Side-chain changes in a minibinder against a DUF2255 family protein

The target is a DUF2255 family protein from Actinomycetes.

Target sequence: MSLLERTAVTPDAPELRAWTAAERELLDRAPLIRVAGVRDDATLRPFVLIGHVRVGPDELVRSLNGIGGTWYRGAVRTGRGEIDVDGRRIRVAFLPDAGREDEVDRALHARYGNDSGVRRMTSPRAREATLRVVPLV

Starting binder sequence: NEDAFEAALSPEEKAAKRERYERNIREHDEGVALAKRIGAKTGSPKVENALLLGVAVVMVERQDREDEEERRR

All structures and binding outcomes described here are computed predictions, and none has been measured experimentally.

The first variant changes binder glutamate 2, which forms a salt bridge with target Arg73, to aspartate. Predicted affinity is higher than for the starting design. Asp2 keeps the bridge, and its shorter side chain may lose less freedom in forming it. This variant becomes the reference, the best design so far, on which further changes are made and judged.

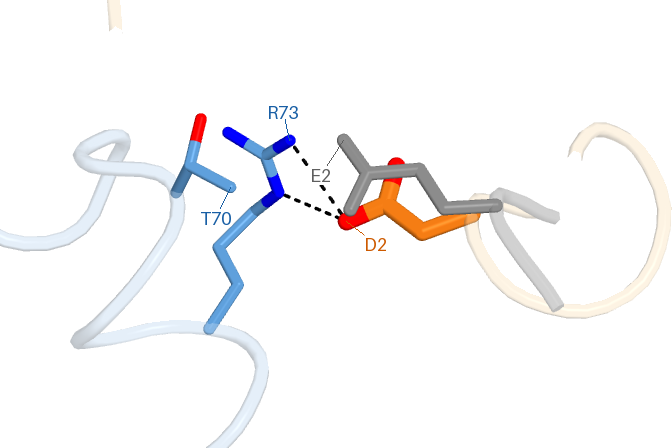
Binder glutamate 2 to aspartate near target Thr70 and Arg73, with the old side chain gray, the new one orange and target residues blue. Each close-up shows one of several predicted models, with close polar atoms joined by dashes; the text goes by what most predictions agree on, which may be fewer bonds.

Binder asparagine 1, which only grazes target Arg77, is changed to tryptophan. The variant ranks worse and is set aside. Trp1 lies against target Arg73, an added contact that does not explain the decline.

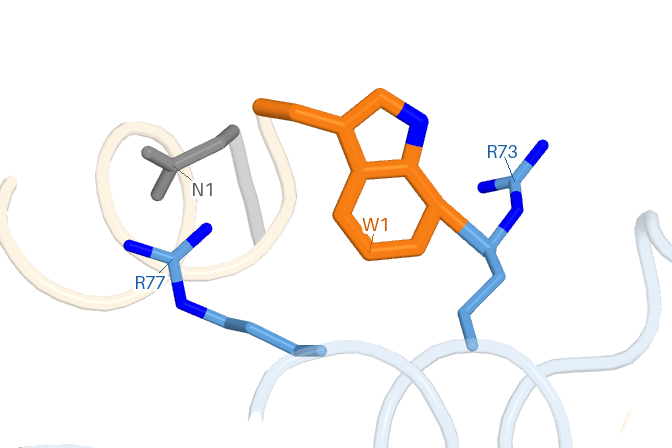
Binder asparagine 1 to tryptophan, with target Arg73 and Arg77.

The next variant combines binder asparagine 1 to tryptophan with two changes in helix 3, asparagine 49 to serine and leucine 53 to alanine. Asn49 rests on target Pro31 and Tyr112 and hydrogen-bonds to the Arg111 backbone, while Leu53 sits against target Tyr112, Gly117, Val118 and Met121. Predicted affinity is far lower, and the reference stands. Trp1 touches target Arg73 and Arg77, Ser49 keeps the hydrogen bond but loses target Pro31, and Ala53 loses target Val118 and Met121. Binder Lys46, Ala56 and Val60 also lose contacts, suggesting a more loosely seated helix.

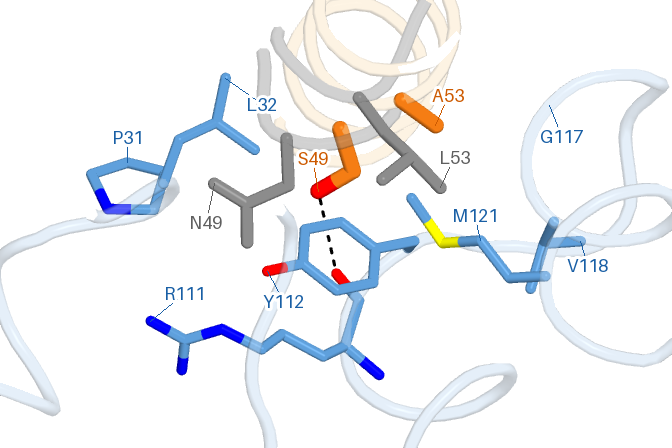
Binder leucine 53 to alanine and asparagine 49 to serine, with target Pro31, Arg111, Tyr112, Val118 and Met121.

Binder leucine 53 to alanine is then made alone, shortening the side chain that meets the nonpolar patch around target Val118. The result is a poorer predicted binder, though by less than the triple change, and is not kept. Ala53 reaches target Tyr112, Gly117 and Met121 but not Val118, and binder Ala56 loses target Leu49. A methyl group probably fills this space too sparsely.

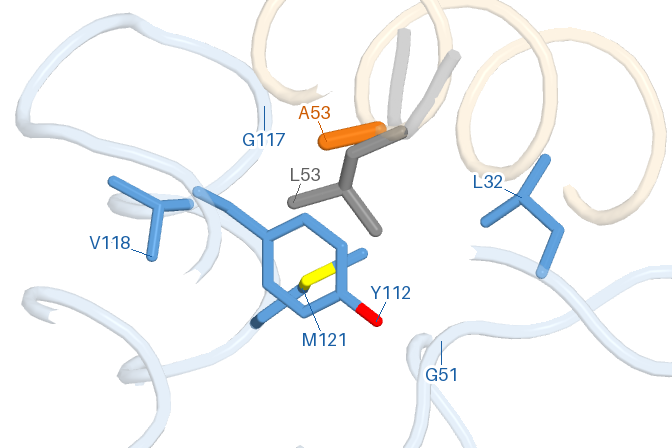
Binder leucine 53 to alanine, with target Tyr112, Gly117, Val118 and Met121.

One helical turn along, binder valine 57, which touches target Leu64, is changed to arginine. The change is expected to hurt and is dropped. Arg57 still meets target Leu64 but also lies against target Arg120, and binder Leu53 and Val60 lose some packing. Crowding and repulsion between the arginines are plausible causes.

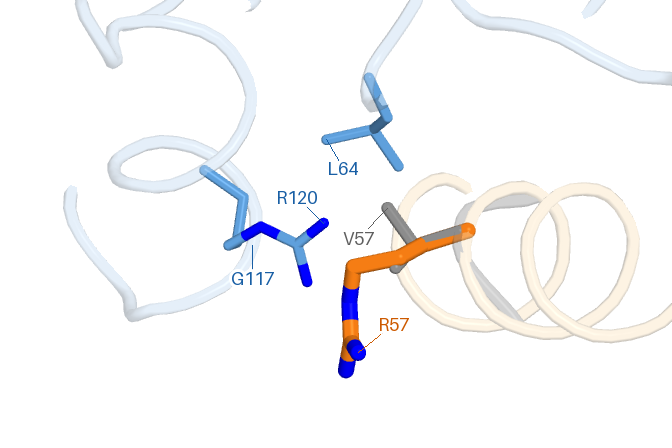
Binder valine 57 to arginine, with target Leu64, Gly117 and Arg120.

Three binder changes come together: lysine 46 to leucine, alanine 56 to arginine and glutamate 61 to leucine. Lys46 touches target Gly113 and hydrogen-bonds to the Ala110 backbone, Ala56 sits on target Leu32 and Leu49, and Glu61 touches target Leu64 and pairs with Arg120. The variant ranks far worse and is discarded. Leu46 lies along target Arg111 to Gly113, Arg56 hydrogen-bonds to the target Leu49 backbone but leaves Leu32, and Leu61 meets target Arg120 without a salt bridge. Helix 1 also loses its bridges to target Arg39 and Arg77. A large charged residue may fit poorly among the target's leucines, but its effect is not isolated.

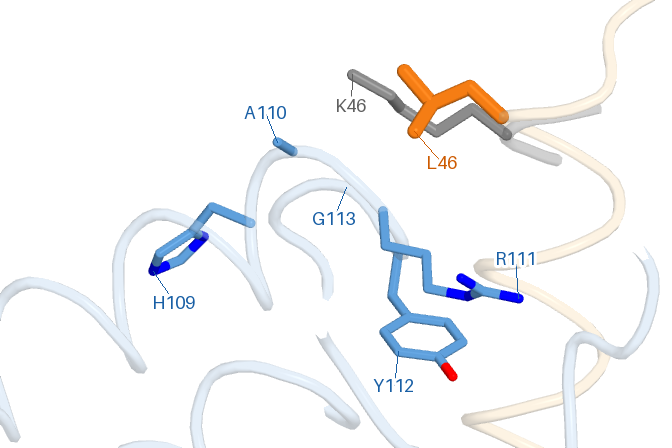
Binder lysine 46 to leucine, with target Ala110, Arg111, Tyr112 and Gly113.

Another variant changes binder isoleucine 25 to tryptophan and aspartate 29 to glutamate in helix 2, and aspartate 64 to histidine in helix 3. Ile25 only brushes target Arg34, with which Asp29 forms a salt bridge, and Asp64 hydrogen-bonds to target Asn65 and Thr70. The predicted effect is positive, and all three changes enter the reference. Trp25 spreads over target Arg34, Phe47, Val48 and Leu49 and hydrogen-bonds to the Phe47 backbone. Glu29 keeps the bridge, while His64 bonds to target Thr70 and rests on Asn65 and Gly69. The broad aromatic contact may contribute, although this variant cannot apportion the gain.

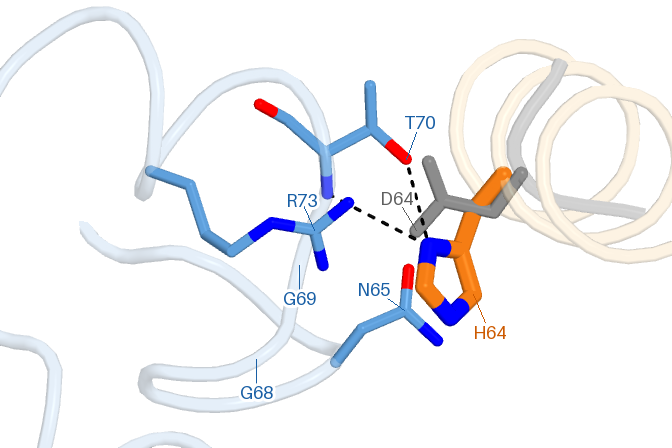
Binder aspartate 64 to histidine, with target Asn65, Gly69 and Thr70.

In binder helix 1, aspartate 2 is changed to threonine, aspartate 3 to asparagine and glutamate 6 to leucine. Asp2 pairs with target Arg73, Asp3 with target Arg45 and Arg77 while lying near target Asp40, and Glu6 with target Arg39. Predicted affinity is lower, so the acidic residues stay. None of the replacements holds a steady contact with the target, suggesting that negative charge draws this helix to the arginine-rich surface.

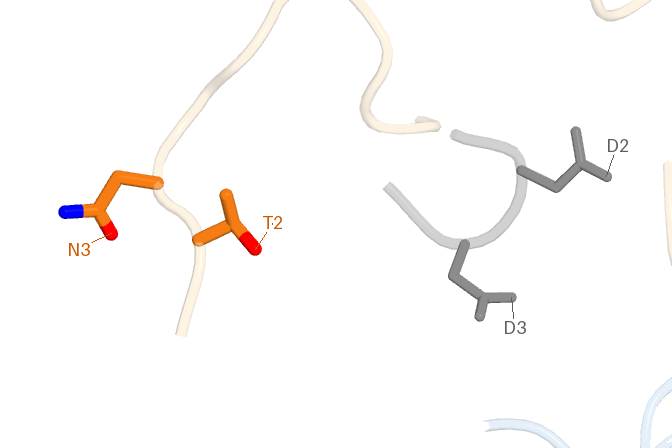
Binder aspartate 3 to asparagine and aspartate 2 to threonine, with the old binder laid onto the new pose and no target residue near enough to draw.

Binder histidine 64, which contacts target Asn65, Gly69 and Thr70, is returned to aspartate. The variant ranks about the same, and the reference keeps His64. Asp64 again hydrogen-bonds to target Asn65 and Thr70. Either residue appears to suit this polar site, so the earlier gain probably came from binder position 25, position 29 or both.

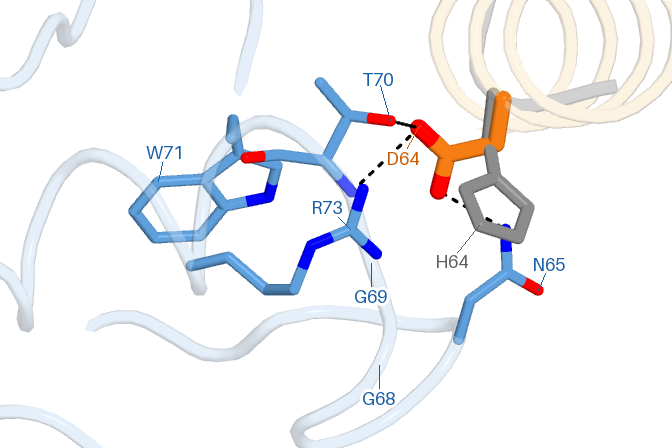
Binder histidine 64 to aspartate, with target Asn65, Gly69 and Thr70.

Binder aspartate 2 to glutamate is combined with alanine 50 to tyrosine and leucine 52 to methionine. Asp2 pairs with target Arg73, Ala50 scarcely reaches target Tyr112 and Asp115, and Leu52 rests on target Pro31 and Leu32. This is a poorer predicted binder and is not carried forward. Glu2 and Met52 keep the same partners and Tyr50 meets target Asp115, but binder Lys46 and Val57 lose contacts. Undoing the favorable change at position 2 may account for part of the loss.

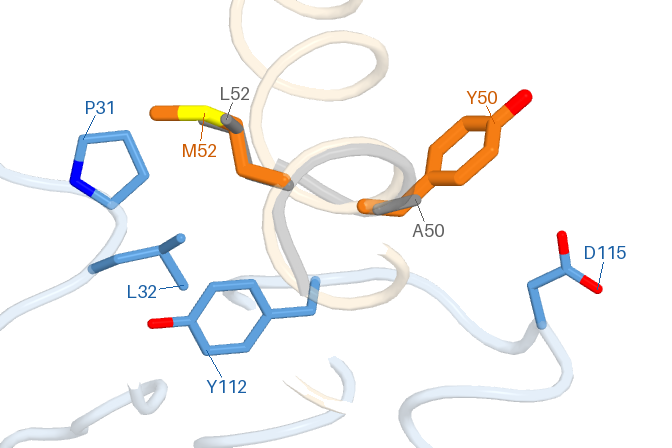
Binder leucine 52 to methionine and alanine 50 to tyrosine, with target Pro31, Leu32, Tyr112 and Asp115.

Binder glutamate 61, the salt-bridge partner of target Arg120, is changed to lysine. The predicted effect is neutral, and Glu61 is retained. Lys61 lies against target Leu64 and Arg120 despite the like charge. Packing by its long aliphatic stem may offset the lost bridge, or the bridge may contribute little.

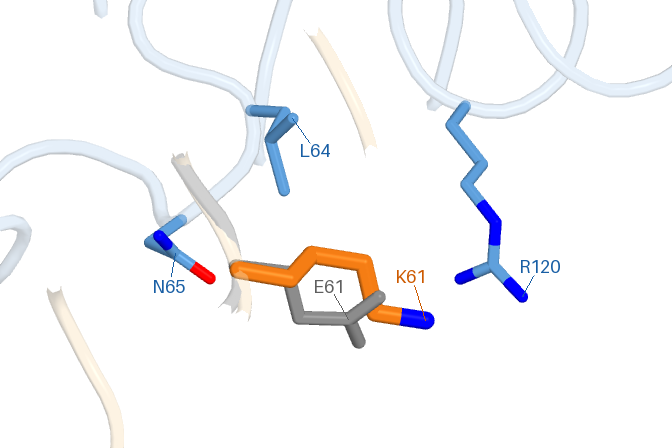
Binder glutamate 61 to lysine, with target Leu64, Asn65 and Arg120.

Binder histidine 64, hydrogen-bonded to both the side chain and backbone of target Thr70, is changed to asparagine. Predicted affinity is essentially unchanged, and the reference stands. Asn64 keeps the backbone bond and touches target Asn65. Aspartate, histidine and asparagine all make that bond, which may explain why they are interchangeable.

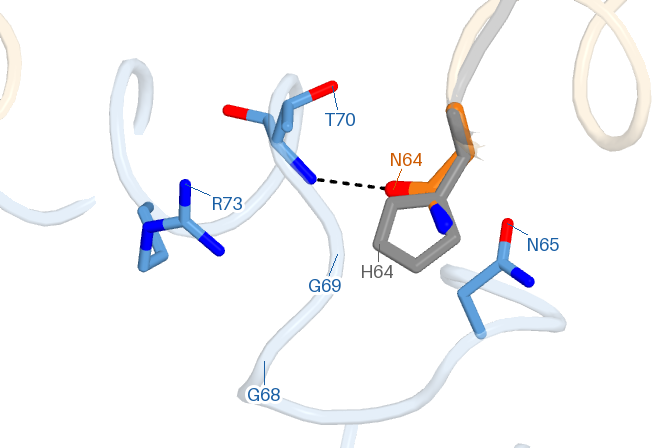
Binder histidine 64 to asparagine, with target Asn65, Gly69 and Thr70.

The next variant changes binder alanine 50 to lysine, leucine 53 to isoleucine and glutamine 63 to isoleucine. Ala50 skims target Tyr112 and Asp115, Leu53 covers the patch around target Val118, and Gln63 grazes target Phe47 and Val48. It ranks level with the reference and is not adopted. Lys50 forms a salt bridge with target Asp115, Ile53 retains only target Tyr112, and Ile63 brushes target Thr70. The new bridge and the reduced packing may cancel, or each may matter little.

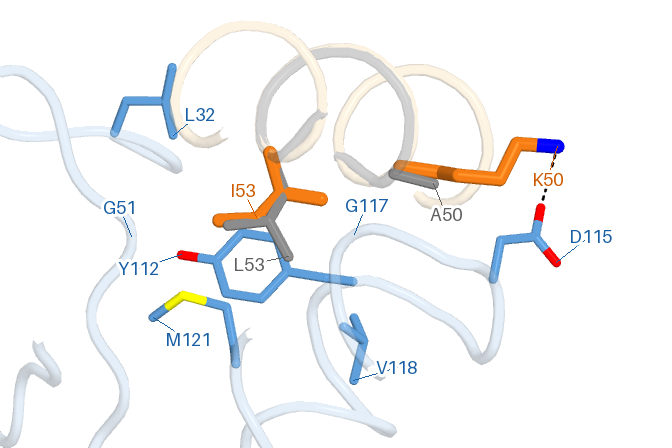
Binder leucine 53 to isoleucine and alanine 50 to lysine, with target Tyr112, Asp115, Val118 and Met121.

Binder asparagine 1 to valine, alanine 50 to glycine and arginine 71 to lysine are made together. Asn1 and Ala50 have only glancing contact, with target Arg77 and with target Tyr112 and Asp115 respectively, and Arg71 lies near target Arg73. The changes are expected neither to help nor to hurt, and none is kept. Val1 and Gly50 remain marginal and Lys71 preserves the like-charge pairing, consistent with positions at the rim of the interface.

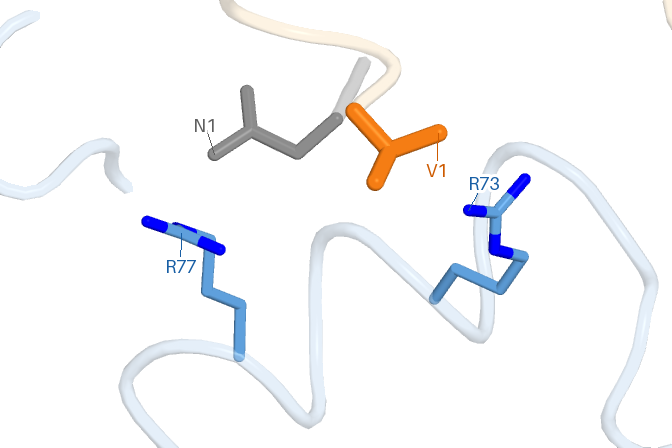
Binder asparagine 1 to valine, with target Arg73 and Arg77.

Binder leucine 53, in contact with target Tyr112, Gly117, Val118 and Met121, is changed to glutamine. Predicted affinity is about the same, and Leu53 stays. The binder takes a different pose, in which Gln53 lies on target Arg111 and Tyr112 and hydrogen-bonds to the Arg111 backbone. That bond, unavailable to an alanine side chain, may compensate for lost packing, so the result does not show that the nonpolar patch accepts a polar residue.

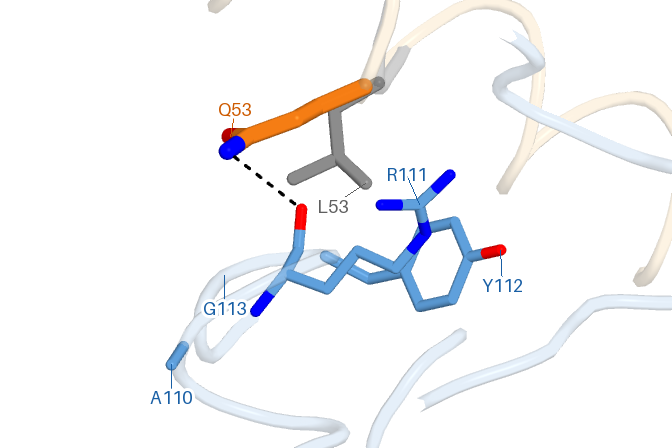
Binder leucine 53 to glutamine, with target Arg111 and Tyr112 and the old binder laid onto the new pose.

In binder helix 2, tryptophan 25 is changed to tyrosine, histidine 28 to alanine and glutamate 29 to aspartate. Trp25 covers target Arg34 and Phe47 to Leu49, His28 has no steady partner, and Glu29 pairs with target Arg34. The variant is a better predicted binder and becomes the reference. Tyr25 rests on target Arg34 and makes a backbone hydrogen bond with it, Ala28 lightly touches target Arg34 and Leu49, and Asp29 keeps the bridge. Binder Ala56 gains target Ile50, while Val57 and Met59 of the binder lose contacts. Smaller side chains may let the helices settle better, but the contacts do not clearly explain the gain.

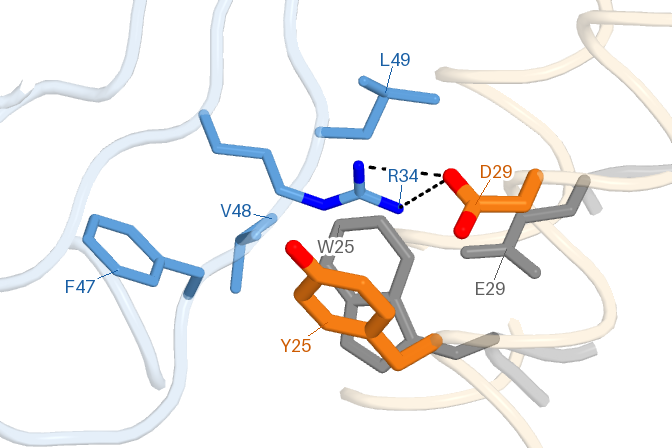
Binder tryptophan 25 to tyrosine and glutamate 29 to aspartate, with target Arg34, Phe47, Val48 and Leu49.

Binder lysine 46, now lying along target Arg111, Tyr112 and Gly113, is changed to isoleucine. The predicted effect is negligible, and Lys46 remains. Ile46 still touches target Tyr112 and Gly113, suggesting that this contact needs no positive charge.

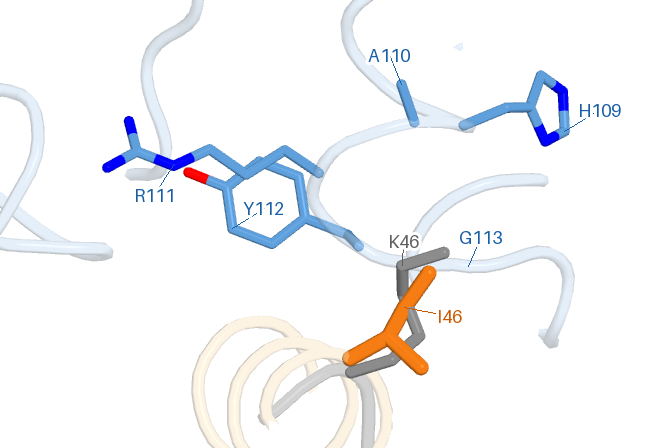
Binder lysine 46 to isoleucine, with target Arg111, Tyr112 and Gly113.

Binder glutamate 6, which forms a salt bridge with target Arg39, is changed to aspartate. The variant ranks alongside the reference and does not replace it. The shorter Asp6 makes no lasting target contact, so this bridge appears dispensable while binder Asp2 and Asp3 are present.

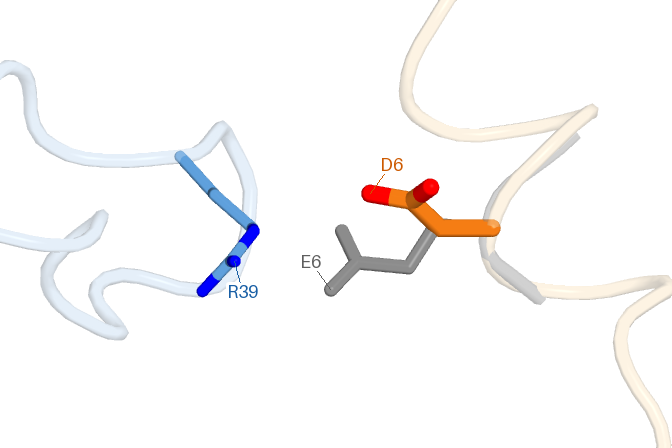
Binder glutamate 6 to aspartate, with target Arg39.

The best design overall differs from the start by glutamate 2 to aspartate, isoleucine 25 to tyrosine, histidine 28 to alanine and aspartate 64 to histidine. Its predicted affinity is far higher than that of the starting design, and its interface is modelled with confidence.

Final binder sequence: NDDAFEAALSPEEKAAKRERYERNYREADEGVALAKRIGAKTGSPKVENALLLGVAVVMVERQHREDEEERRR

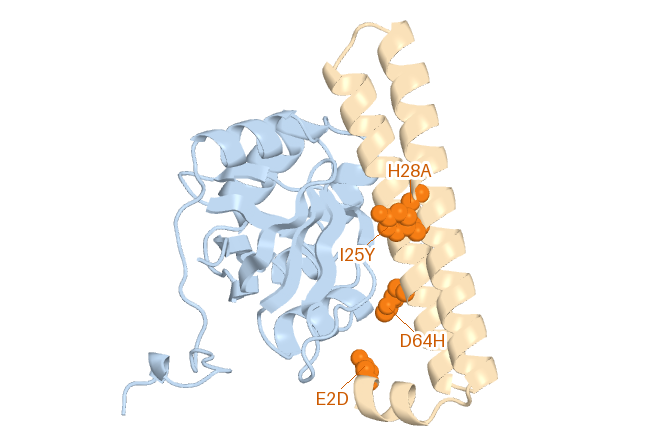
The final complex, with the target pale blue, the binder pale orange and side chains that differ from the start as orange spheres.

The predictions favor a binder whose helix 3 lays Leu52, Leu53, Ala56, Val57 and Val60 across the target's nonpolar surface, including Leu32, Leu49, Leu64 and Tyr112. Hydrogen bonds flank this stripe, from binder Asn49 to the target Arg111 backbone and from histidine, aspartate or asparagine at binder position 64 to target Thr70. Helix 1 is favored when acidic, with aspartate preferred at position 2 opposite target Arg73. In helix 2, the best combination places aromatic Tyr25, small Ala28 and acidic Asp29 around target Arg34, although their separate contributions are unresolved. Binder positions 6, 46 and 61 each tolerate the single change tried there.

The predictions disfavor neutralizing the helix 1 acids together, shrinking binder position 53 to alanine, and placing tryptophan at position 1 or arginine at position 57. Arginine at binder position 56 is also suspect, though it is tested only in combination.